Side-chain swaps in a minibinder against a Streptomyces DsbA family protein

Target, a DsbA family protein from Streptomyces: MGRMSDTSPAHPEPVVLDIWCELQCPDCRSALDDVRALRARYGDRLEIRLRHFPLEKHKHSFAAAQAAEEAVDQGQGWPYIEAVLARTEELDRRGEAVLVDTARELGLDAEEFEVALIDGRHILIVDADQAEGKAIGVTGTPTYVIGGERLDGGKSQEGLRERIEEIADRLLAGAGA

Starting binder, 71 residues: MSREEERRDAIERMPWLLRQLVKIAERFNRYAFDASGNPRDPEKVARVEERRAENRALIIAQLREYAEVLR

Folding the sequences together gives this model.
Amino acid sequence: MGRMSDTSPAHPEPVVLDIWCELQCPDCRSALDDVRALRARYGDRLEIRLRHFPLEKHKHSFAAAQAAEEAVDQGQGWPYIEAVLARTEELDRRGEAVLVDTARELGLDAEEFEVALIDGRHILIVDADQAEGKAIGVTGTPTYVIGGERLDGGKSQEGLRERIEEIADRLLAGAGA
Amino acid sequence: MSREEERRDAIERMPWLLRQLVKIAERFNRYAFDASGNPRDPEKVARVEERRAENRALIIAQLREYAEVLR
């Protein structure tokens, strides 16, 4: 399901870039520049999906992942994700109140956001993303997967976007042939 | 995933899911009453509890799957 992107079933299918992230991670905040550049370059030919990988060392990362899923359900996943990543220090200090405040500031249904953090509706989606990340060798955030290749963004970002573009271009050229 | 990797994953994931069941029960208890200790609108609380019960059942089913891997 294209929760964090506009998926079209048009033939050929878009190239998928999965990014395992958590919303208290400064490196995931830094990755937003690359996400924006990739989105601008490829448009709907590249589907960029955020996959949850909350880290136990970050006290609020599980709640933030659930909040991001609620924002997806309300149609503003990436705007919400970007807004929360801009507030990582505030999230550290104030906790879950920041998640609801951010929803309200974006004009989302903040009352439904509060309920979403209470009724458990997003717990299994977050669990499944984390389990899949571990199964493919994700150990930190951000970690990118495209064309079957895993790229660790948390260790070094040098050349990372170029490598993603090389893979995407190759896959798109093969589909166009 | 190998059988050993599946077992290790289950060992790691089950305690976390159990903690989430406790957390949503605690959050629901606080939601059922306002900051002054007065009950919230009972129809609204009932709808939230109904959703919570449905999701709780799904979480319990996932815990059963993990437990089967550990059998």
């Amino acid at each position: 399901m294209g929760r964090m992107s506009d998926t079209s079933p048009a033939h050929p299918e878009p190239v998928v870039l999965d990014i395992w992230c958590e919303l208290q991670c400064p490196d995931c905040r830094s990755a937003l520049d690359d996400v924006r550049a990739l989105r601008a370059r490829y448009g709907d030919r590249l589907e960029i999906r955020l996959r949850h990988f909350p880290l136990e060392k970050h006290k609020h990362s599980f709640a933030a992942a659930q909040a991001a899923e609620e924002a997806v359900d309300q149609g503003q996943g990436w705007p919400y994700i970007e807004a929360v990543l801009a507030r990582t220090e505030e999230l550290d200090r104030r906790g879950e109140a920041v998640l609801v405040d951010t929803a309200r500031e974006l004009g989302l249904d903040a009352e439904e956001f509060e309920v979403a953090l209470i009724d458990g509706r997003h717990i299994l989606i977050v669990d499944a993303d984390q389990a899949e990340g571990k199964a493919i060798g994700v150990t930190g955030t951000p970690t990118y997967v495209i064309g079957g290749e895993r790229l660790d963004g948390g260790k070094s970002q040098e050349g990372l976007r170029e490598r993603i573009e090389e893979i995407a271009d190759r896959l798109l050229a093969g589909a166009g042939a | 995933m190998s059988r050993e990797e599946e077992r290790r994953d289950a060992i790691e994931r089950m305690p976390w899911l159990l903690r989430q069941l406790v957390k949503i029960a605690e959050r629901f208890n606080r939601y059922a009453f306002d900051a002054s200790g007065n009950p919230r609108d009972p129809e609204k609380v009932a709808r939230v509890e109904e959703r919570r019960a449905e999701n709780r059942a799904l979480i319990i089913a996932q815990l059963r799957e993990y437990a089967e891997v550990l059998r």

The site is largely helical. The target's Phe62, Val115, Ile118, Ile123 and Leu124 offer nonpolar surface, bordered by charged residues including Glu56, Glu96, Glu111, Glu112, Asp119, Asp127 and Lys134. The binder meets it with two helices, the first contributing residues from Glu12 to Tyr31 and the second from Lys44 to Tyr66. All complexes described here are computer models, and all binding outcomes are predictions drawn from them, not measurements.

Round 1. In this model, R13Q, I24M and R52L together appear to improve binding over the starting design. On the first helix, Arg13 forms a salt bridge with target Asp127 but lies near the like-charged Lys134. Neutral Gln13 hydrogen-bonds to both, as well as to Gln130, and touches Ala131. Met24 keeps its predecessor's contact with target Gly120 and trades Ile118 for Ile123. On the second helix, Leu52 rests against target Asp119, as Arg52 does. Binder Arg27 loses its hydrogen bond to the target's Leu117 backbone. No single swap can be credited, and all three are carried forward.

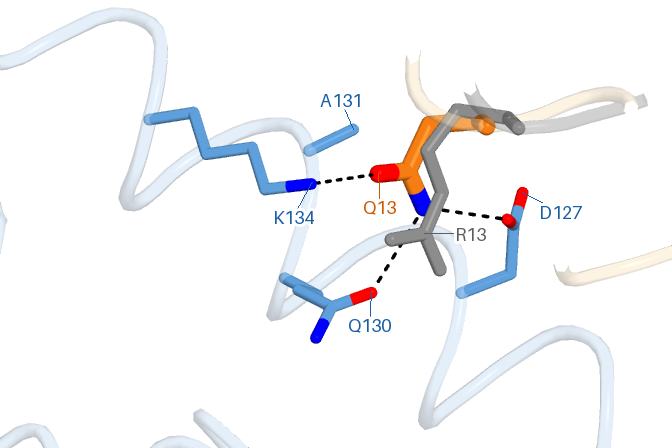
R13Q beside target Asp127, Gln130, Ala131 and Lys134, with the old side chain gray, the new one orange and target residues blue. Dashes in these pictures mark polar contacts in a single prediction; the discussion ignores those that don't recur across predictions.

Round 2. With R40K, the binder is predicted to hold the target about as tightly as the running best. Arg40, in the loop between the helices, forms a salt bridge with target Glu114, whereas Lys40 finds no lasting partner. Binder Arg27 recovers its bond to the target's Leu117 backbone. The loop's salt bridge seems dispensable, but Arg40 stays.

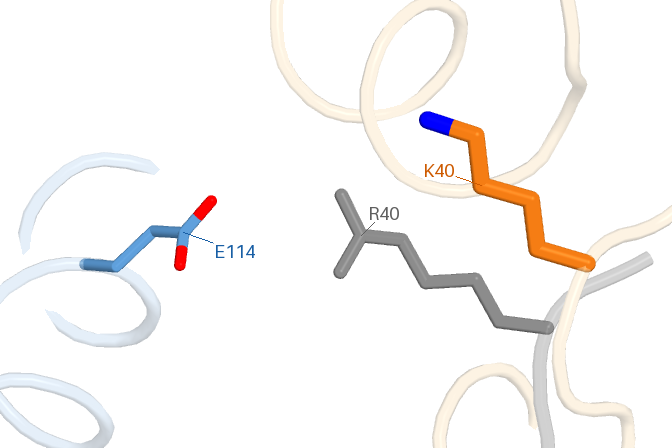
R40K beside target Glu114.

Round 3. Given W16I, the variant is expected to surpass the running best in binding. Trp16, on the first helix, lies against target Phe62 and Val126, while the smaller Ile16 touches only Phe62. Farther along the helix, Arg27 regains its backbone hydrogen bond to target Leu117 and also nestles against that residue. A compact nonpolar side chain may let the helix settle better than a bulky indole does. This variant becomes the running best.

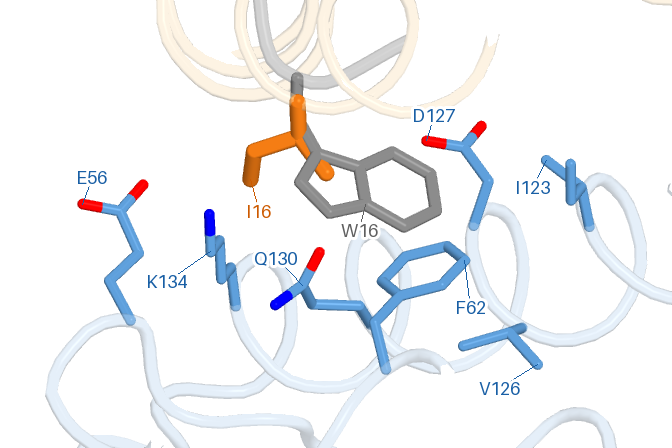
W16I among target Glu56, Phe62, Ile123, Val126, Asp127, Gln130 and Lys134.

Round 4. In this model, Q13H, L17F and Q20F appear to leave the binder far worse at binding. His13 retains contact with target Ala131 but none of glutamine's hydrogen bonds. Phe17 meets target Leu124 and Asp127, and Phe20 meets Phe62 and Ile123, the same partners as before. Binder Arg27 no longer leans on target Leu117. Lost hydrogen bonds or crowding by the new rings could be responsible, and the set is discarded.

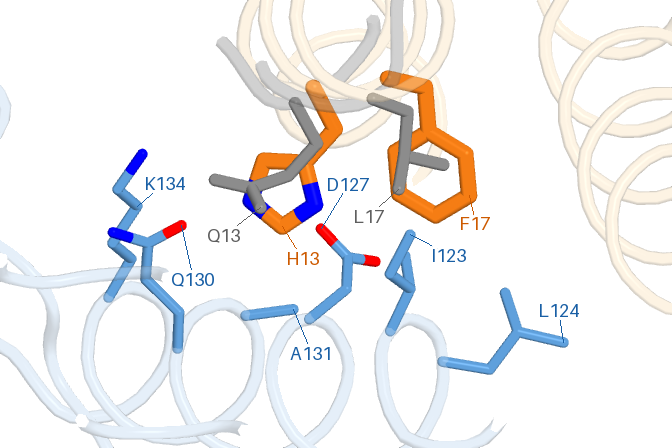
Q13H and L17F near target Ile123, Leu124, Asp127, Gln130, Ala131 and Lys134.

Round 5. With M24Q, R27Q and Y31R, predicted binding is much looser, and the binder adopts a different pose. Gln24 hydrogen-bonds to the target's Gly120 backbone but lacks methionine's contact with Ile123. Gln27 gives up target Glu96 and Ile118, keeps the Leu117 backbone bond, and reaches Gln66 and Ile123. Arg31 takes over the Glu96 salt bridge, bonds to the Leu117 backbone and touches Ile118, as Tyr31 does. New polar contacts apparently cannot make up for the original arrangement along this helix. None of the swaps is kept.

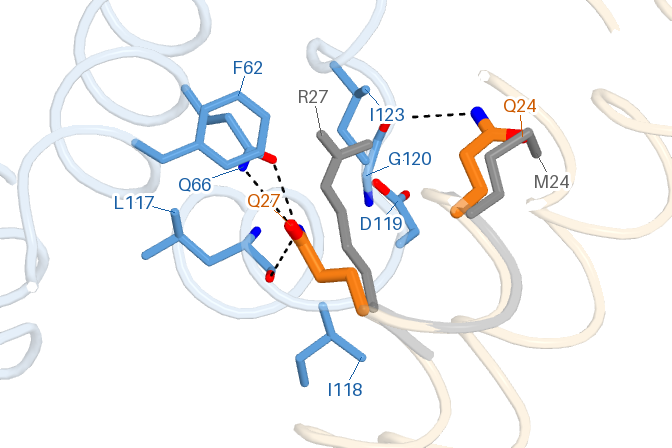
R27Q and M24Q near target Gln66, Leu117, Ile118, Gly120 and Ile123, with the old binder laid onto the new pose.

Round 6. Given L17E alone, the variant is expected to fall far short of the running best in binding. Leu17 lies against target Leu124 and Asp127. Glu17 loses Leu124 and places a negative charge beside the aspartate. The disruption spreads along the first helix: Glu12 loses its salt bridge to target Lys134, and Gln13 its bonds to Asp127 and Gln130. Repulsion and lost nonpolar contact probably both contribute, and Leu17 is retained.

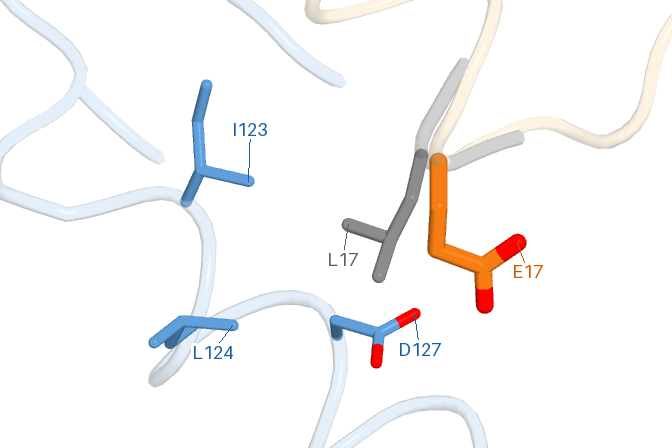
L17E beside target Ile123, Leu124 and Asp127.

Round 7. In this model, Q62R appears to make binding neither better nor worse. Binder Gln62, on the second helix, touches target Leu124. Arg62 preserves this contact and adds a salt bridge to Asp127. The extra pairing may repay little more than the cost of stripping water from the charges. The running best is unchanged.

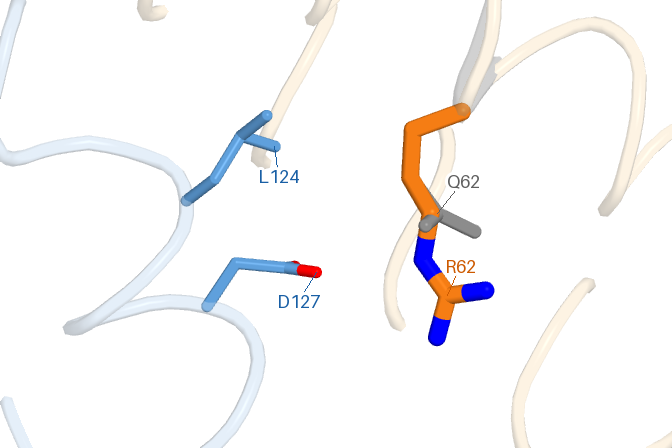
Q62R beside target Leu124 and Asp127.

Round 8. With E12Y, R27I and V48T, the binder is predicted to bind more loosely. Tyr12 rests against target Lys134 without glutamate's salt bridge. Ile27 keeps contact with target Ile118 but can supply neither arginine's Glu96 salt bridge nor its Leu117 backbone bond. Thr48 touches target Ile118 in addition to Val115, valine's partner. The missing polar interactions are a plausible cause, though no swap is isolated. The variant is set aside.

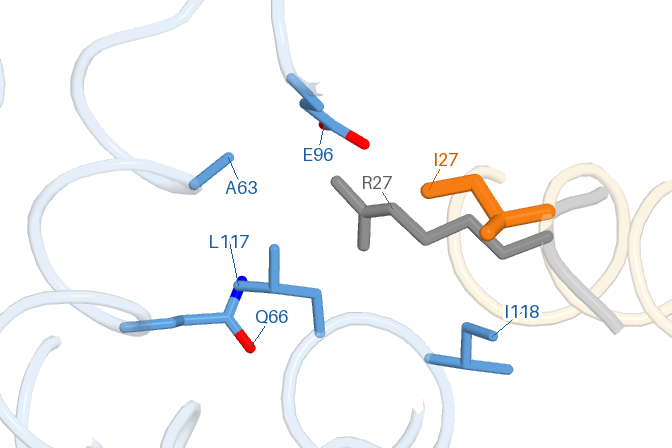
R27I among target Ala63, Gln66, Glu96, Leu117 and Ile118.

Round 9. Given Q13R, R19E and E49N, binding is expected to roughly equal that of the running best. The restored Arg13 pairs with target Asp127, hydrogen-bonds to Gln130 and again sits near Lys134. Glu19 forfeits arginine's salt bridge to target Glu56, position 49 has no steady partner either way, and binder Asn55 gains contact with target Asp119. Unless the effects cancel, position 13 accepts arginine as well as glutamine, which cautions against crediting Q13 alone for round 1. Nothing is carried forward.

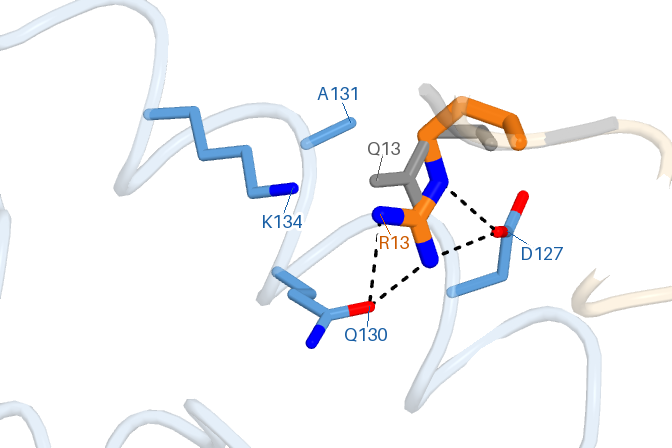
Q13R beside target Asp127, Gln130, Ala131 and Lys134.

Round 10. In this model, Y31F, L52F and E54A appear to leave binding about where it is. Phe31 covers target Ile118 as tyrosine does, suggesting that the hydroxyl matters little. Leu52 touches target Ile118 and Asp119 in the running best, while Phe52 touches only Asp119. Neither Glu54 nor Ala54 engages the target, and binder Met24 loses contact with target Gly120. The running best stands.

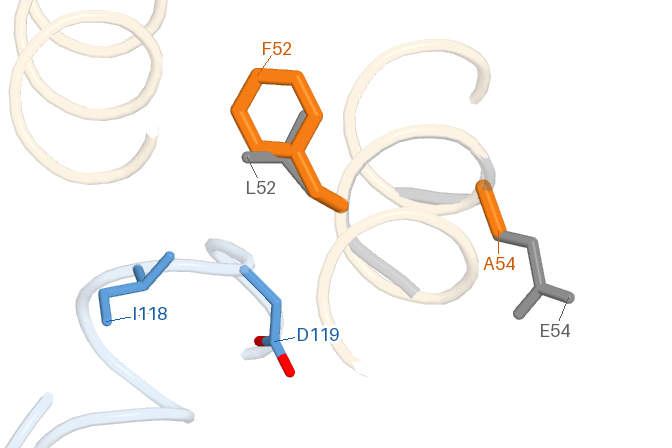
L52F and E54A, shown with target Ile118 and Asp119.

Round 11. With L17I, Q20Y and I59F, predicted binding becomes much weaker. Ile17 fails to maintain leucine's contacts with target Leu124 and Asp127. Tyr20 still meets target Phe62 and Ile123, and Phe59 still meets Ile123 and Leu124. As in round 6, binder Glu12 loses target Lys134, and Gln13 loses Asp127 and Gln130. This recurrence hints that leucine's shape matters at position 17, although the larger rings could also be pushing the helices away. The swaps are dropped.

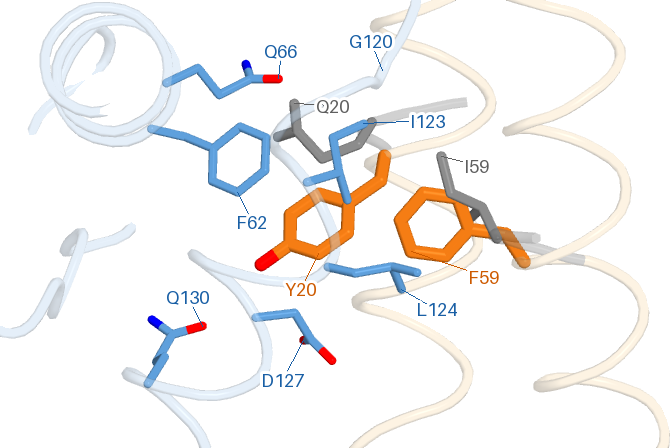
Q20Y and I59F near target Phe62, Gln66, Gly120, Ile123, Leu124 and Asp127.

Round 12. Given Q20I, M24N and Y66H, the variant is expected to bind less well than the running best. Ile20 preserves contact with target Phe62 and Ile123. Asn24 exchanges methionine's packing against target Gly120 and Ile123 for a hydrogen bond to the Ile118 backbone, and His66 lacks tyrosine's bond to Asp127. Binder Asn55 gains target Asp119, but Leu17 loses Leu124 and Arg27 loses Leu117. As in round 5, a polar residue at 24 accompanies a setback without being its proven cause. The variant is not kept.

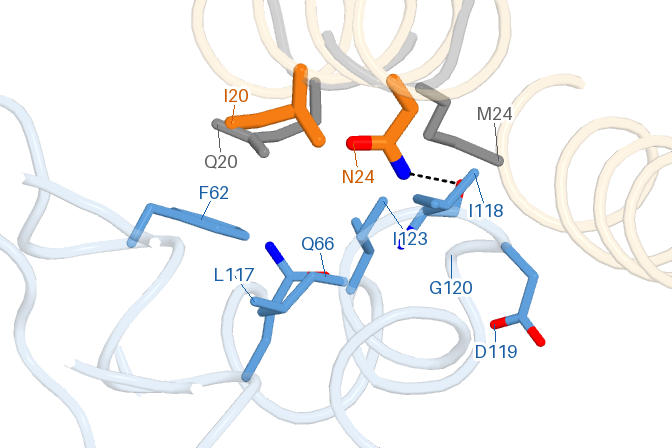
M24N and Q20I near target Phe62, Leu117, Ile118, Gly120 and Ile123.

Round 13. In this model, V22A appears to have no clear effect on binding. Position 22 is on the first helix, but neither valine nor alanine makes sustained contact with the target, so trimming it presumably leaves the interface undisturbed. Val22 remains.

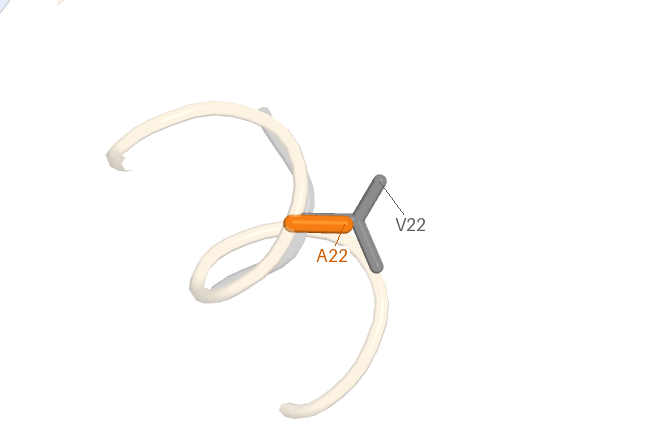
V22A, with no target residue close enough to be drawn.

Round 14. With Q13F, V48I and L52D, the binder is predicted to grip the target more loosely. Phe13 lies against target Gln130, Ala131 and Lys134 but cannot reproduce glutamine's hydrogen bonds. Ile48 keeps target Val115. Asp52 loses target Ile118 and only grazes Asp119, whose charge it shares. Contacts shift elsewhere: binder Ile16 reaches target Glu56, and Arg30 and Tyr31 make new contacts with Ile118, while Phe28 loses Ile118 and Arg27 stops leaning on Leu117. Either the ring at 13 or the acid at 52 could explain the decline, and the set is discarded.

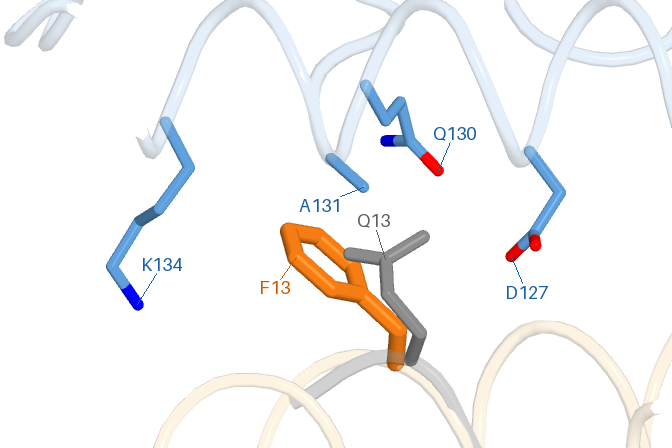
Q13F beside target Asp127, Gln130, Ala131 and Lys134.

Round 15. Given R71Q, the variant is expected to match the running best in binding. This is the binder's last residue, and neither side chain has a steady target partner. Binder Arg27 stops resting against target Leu117, so that contact alone seems not to be decisive. Arg71 stays.

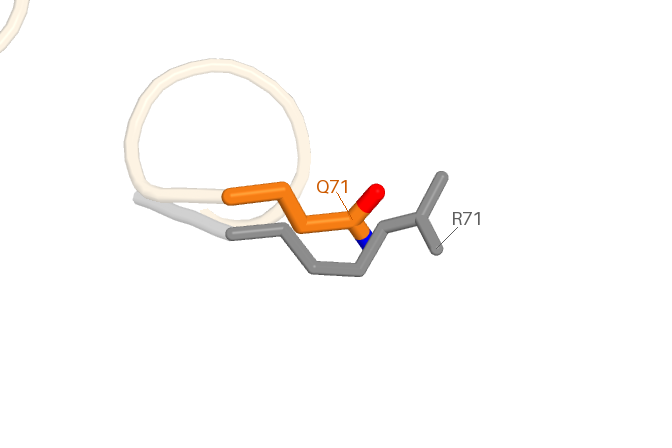
R71Q, with no target residue near enough to be shown.

Round 16. In this model, M1Y, R19K and L52S appear to leave binding essentially unchanged. Tyr1 settles against target Ala135, which Met1 only brushes. Lys19 does not sustain the salt bridge to target Glu56. Ser52 keeps target Asp119 but loses Ile118, and binder Met24 also reaches Asp119. Position 52 thus seems to tolerate neutral side chains of quite different sizes. None of these swaps is adopted.

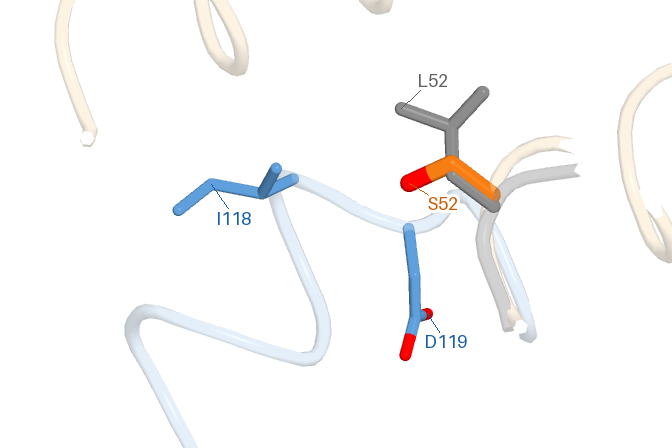
L52S beside target Ile118 and Asp119.

Round 17. With I16V, L17D and Y31I, predicted binding is far weaker, and the model cannot place the binder reliably. In the running best, these positions touch target Phe62, Leu124 with Asp127, and Ile118, respectively, but their new contacts cannot be read. By analogy with round 6, an acid at 17 near target Asp127 is a likely contributor, though the smaller side chains at 16 and 31 may add to the loss. The variant is dropped.

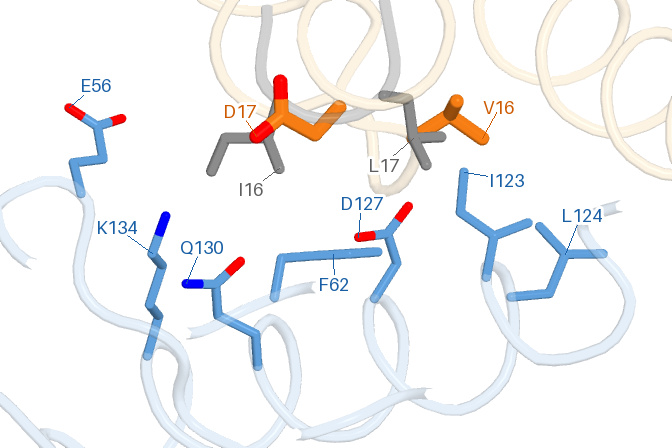
L17D and I16V, shown with target Glu56, Phe62, Ile123, Leu124 and Asp127.

Round 18. Given R19Y, binding is expected to be on a par with the running best. Tyr19 gives up arginine's salt bridge to target Glu56 and gains no lasting contact in return. This single swap supports what rounds 9 and 16 suggest, that the bridge contributes little. Arg19 is retained.

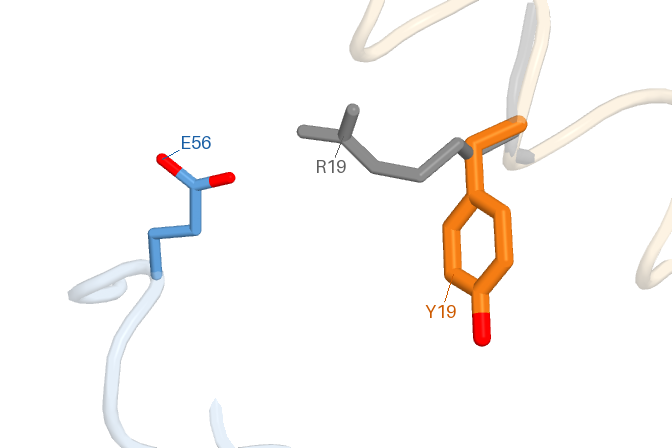
R19Y beside target Glu56.

The best design overall is the one from round 3, carrying R13Q, W16I, I24M and R52L. It is predicted to bind far better than the starting design, with a confidently modeled interface.

Final binder: MSREEERRDAIEQMPILLRQLVKMAERFNRYAFDASGNPRDPEKVARVEERLAENRALIIAQLREYAEVLR

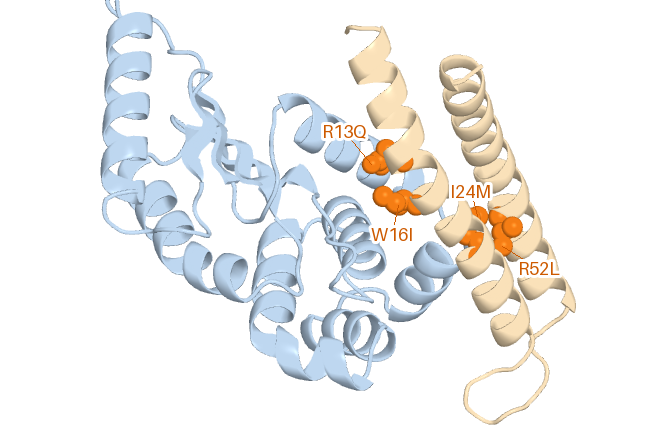
The whole final complex, with the target pale blue, the binder pale orange and the side chains that differ from the start as orange spheres.

Against this target, the predictions favor a close-fitting first helix. The clearest preferences are for Leu17 against target Leu124 and Asp127, and for compact Ile16 over tryptophan against Phe62. Every variant that replaces Leu17 fares much worse, although only glutamate is tested alone. Combined swaps point more tentatively to glutamine or arginine at 13 for hydrogen bonding around target Asp127 and Gln130, Gln20 over Phe62 and Ile123, nonpolar Met24 at Gly120 and Ile123, Arg27 reaching Glu96 and the Leu117 backbone, and an aromatic ring at 31 on Ile118. On the second helix, the favored design keeps Val48 on target Val115, a neutral residue at 52 beside Asp119, Ile59 on Ile123 and Leu124, and Tyr66 bonded to Asp127.

The predictions disfavor an acid at 17 above all. With less certainty, they also disfavor an acid at 52, rings at 13, 17 or 20, polar amides at 24, and the loss of Arg27. Salt bridges from binder positions 19, 40 and 62 make little predicted difference, so the models favor preserving the nonpolar fit and the hydrogen bonds around it over adding charge pairs.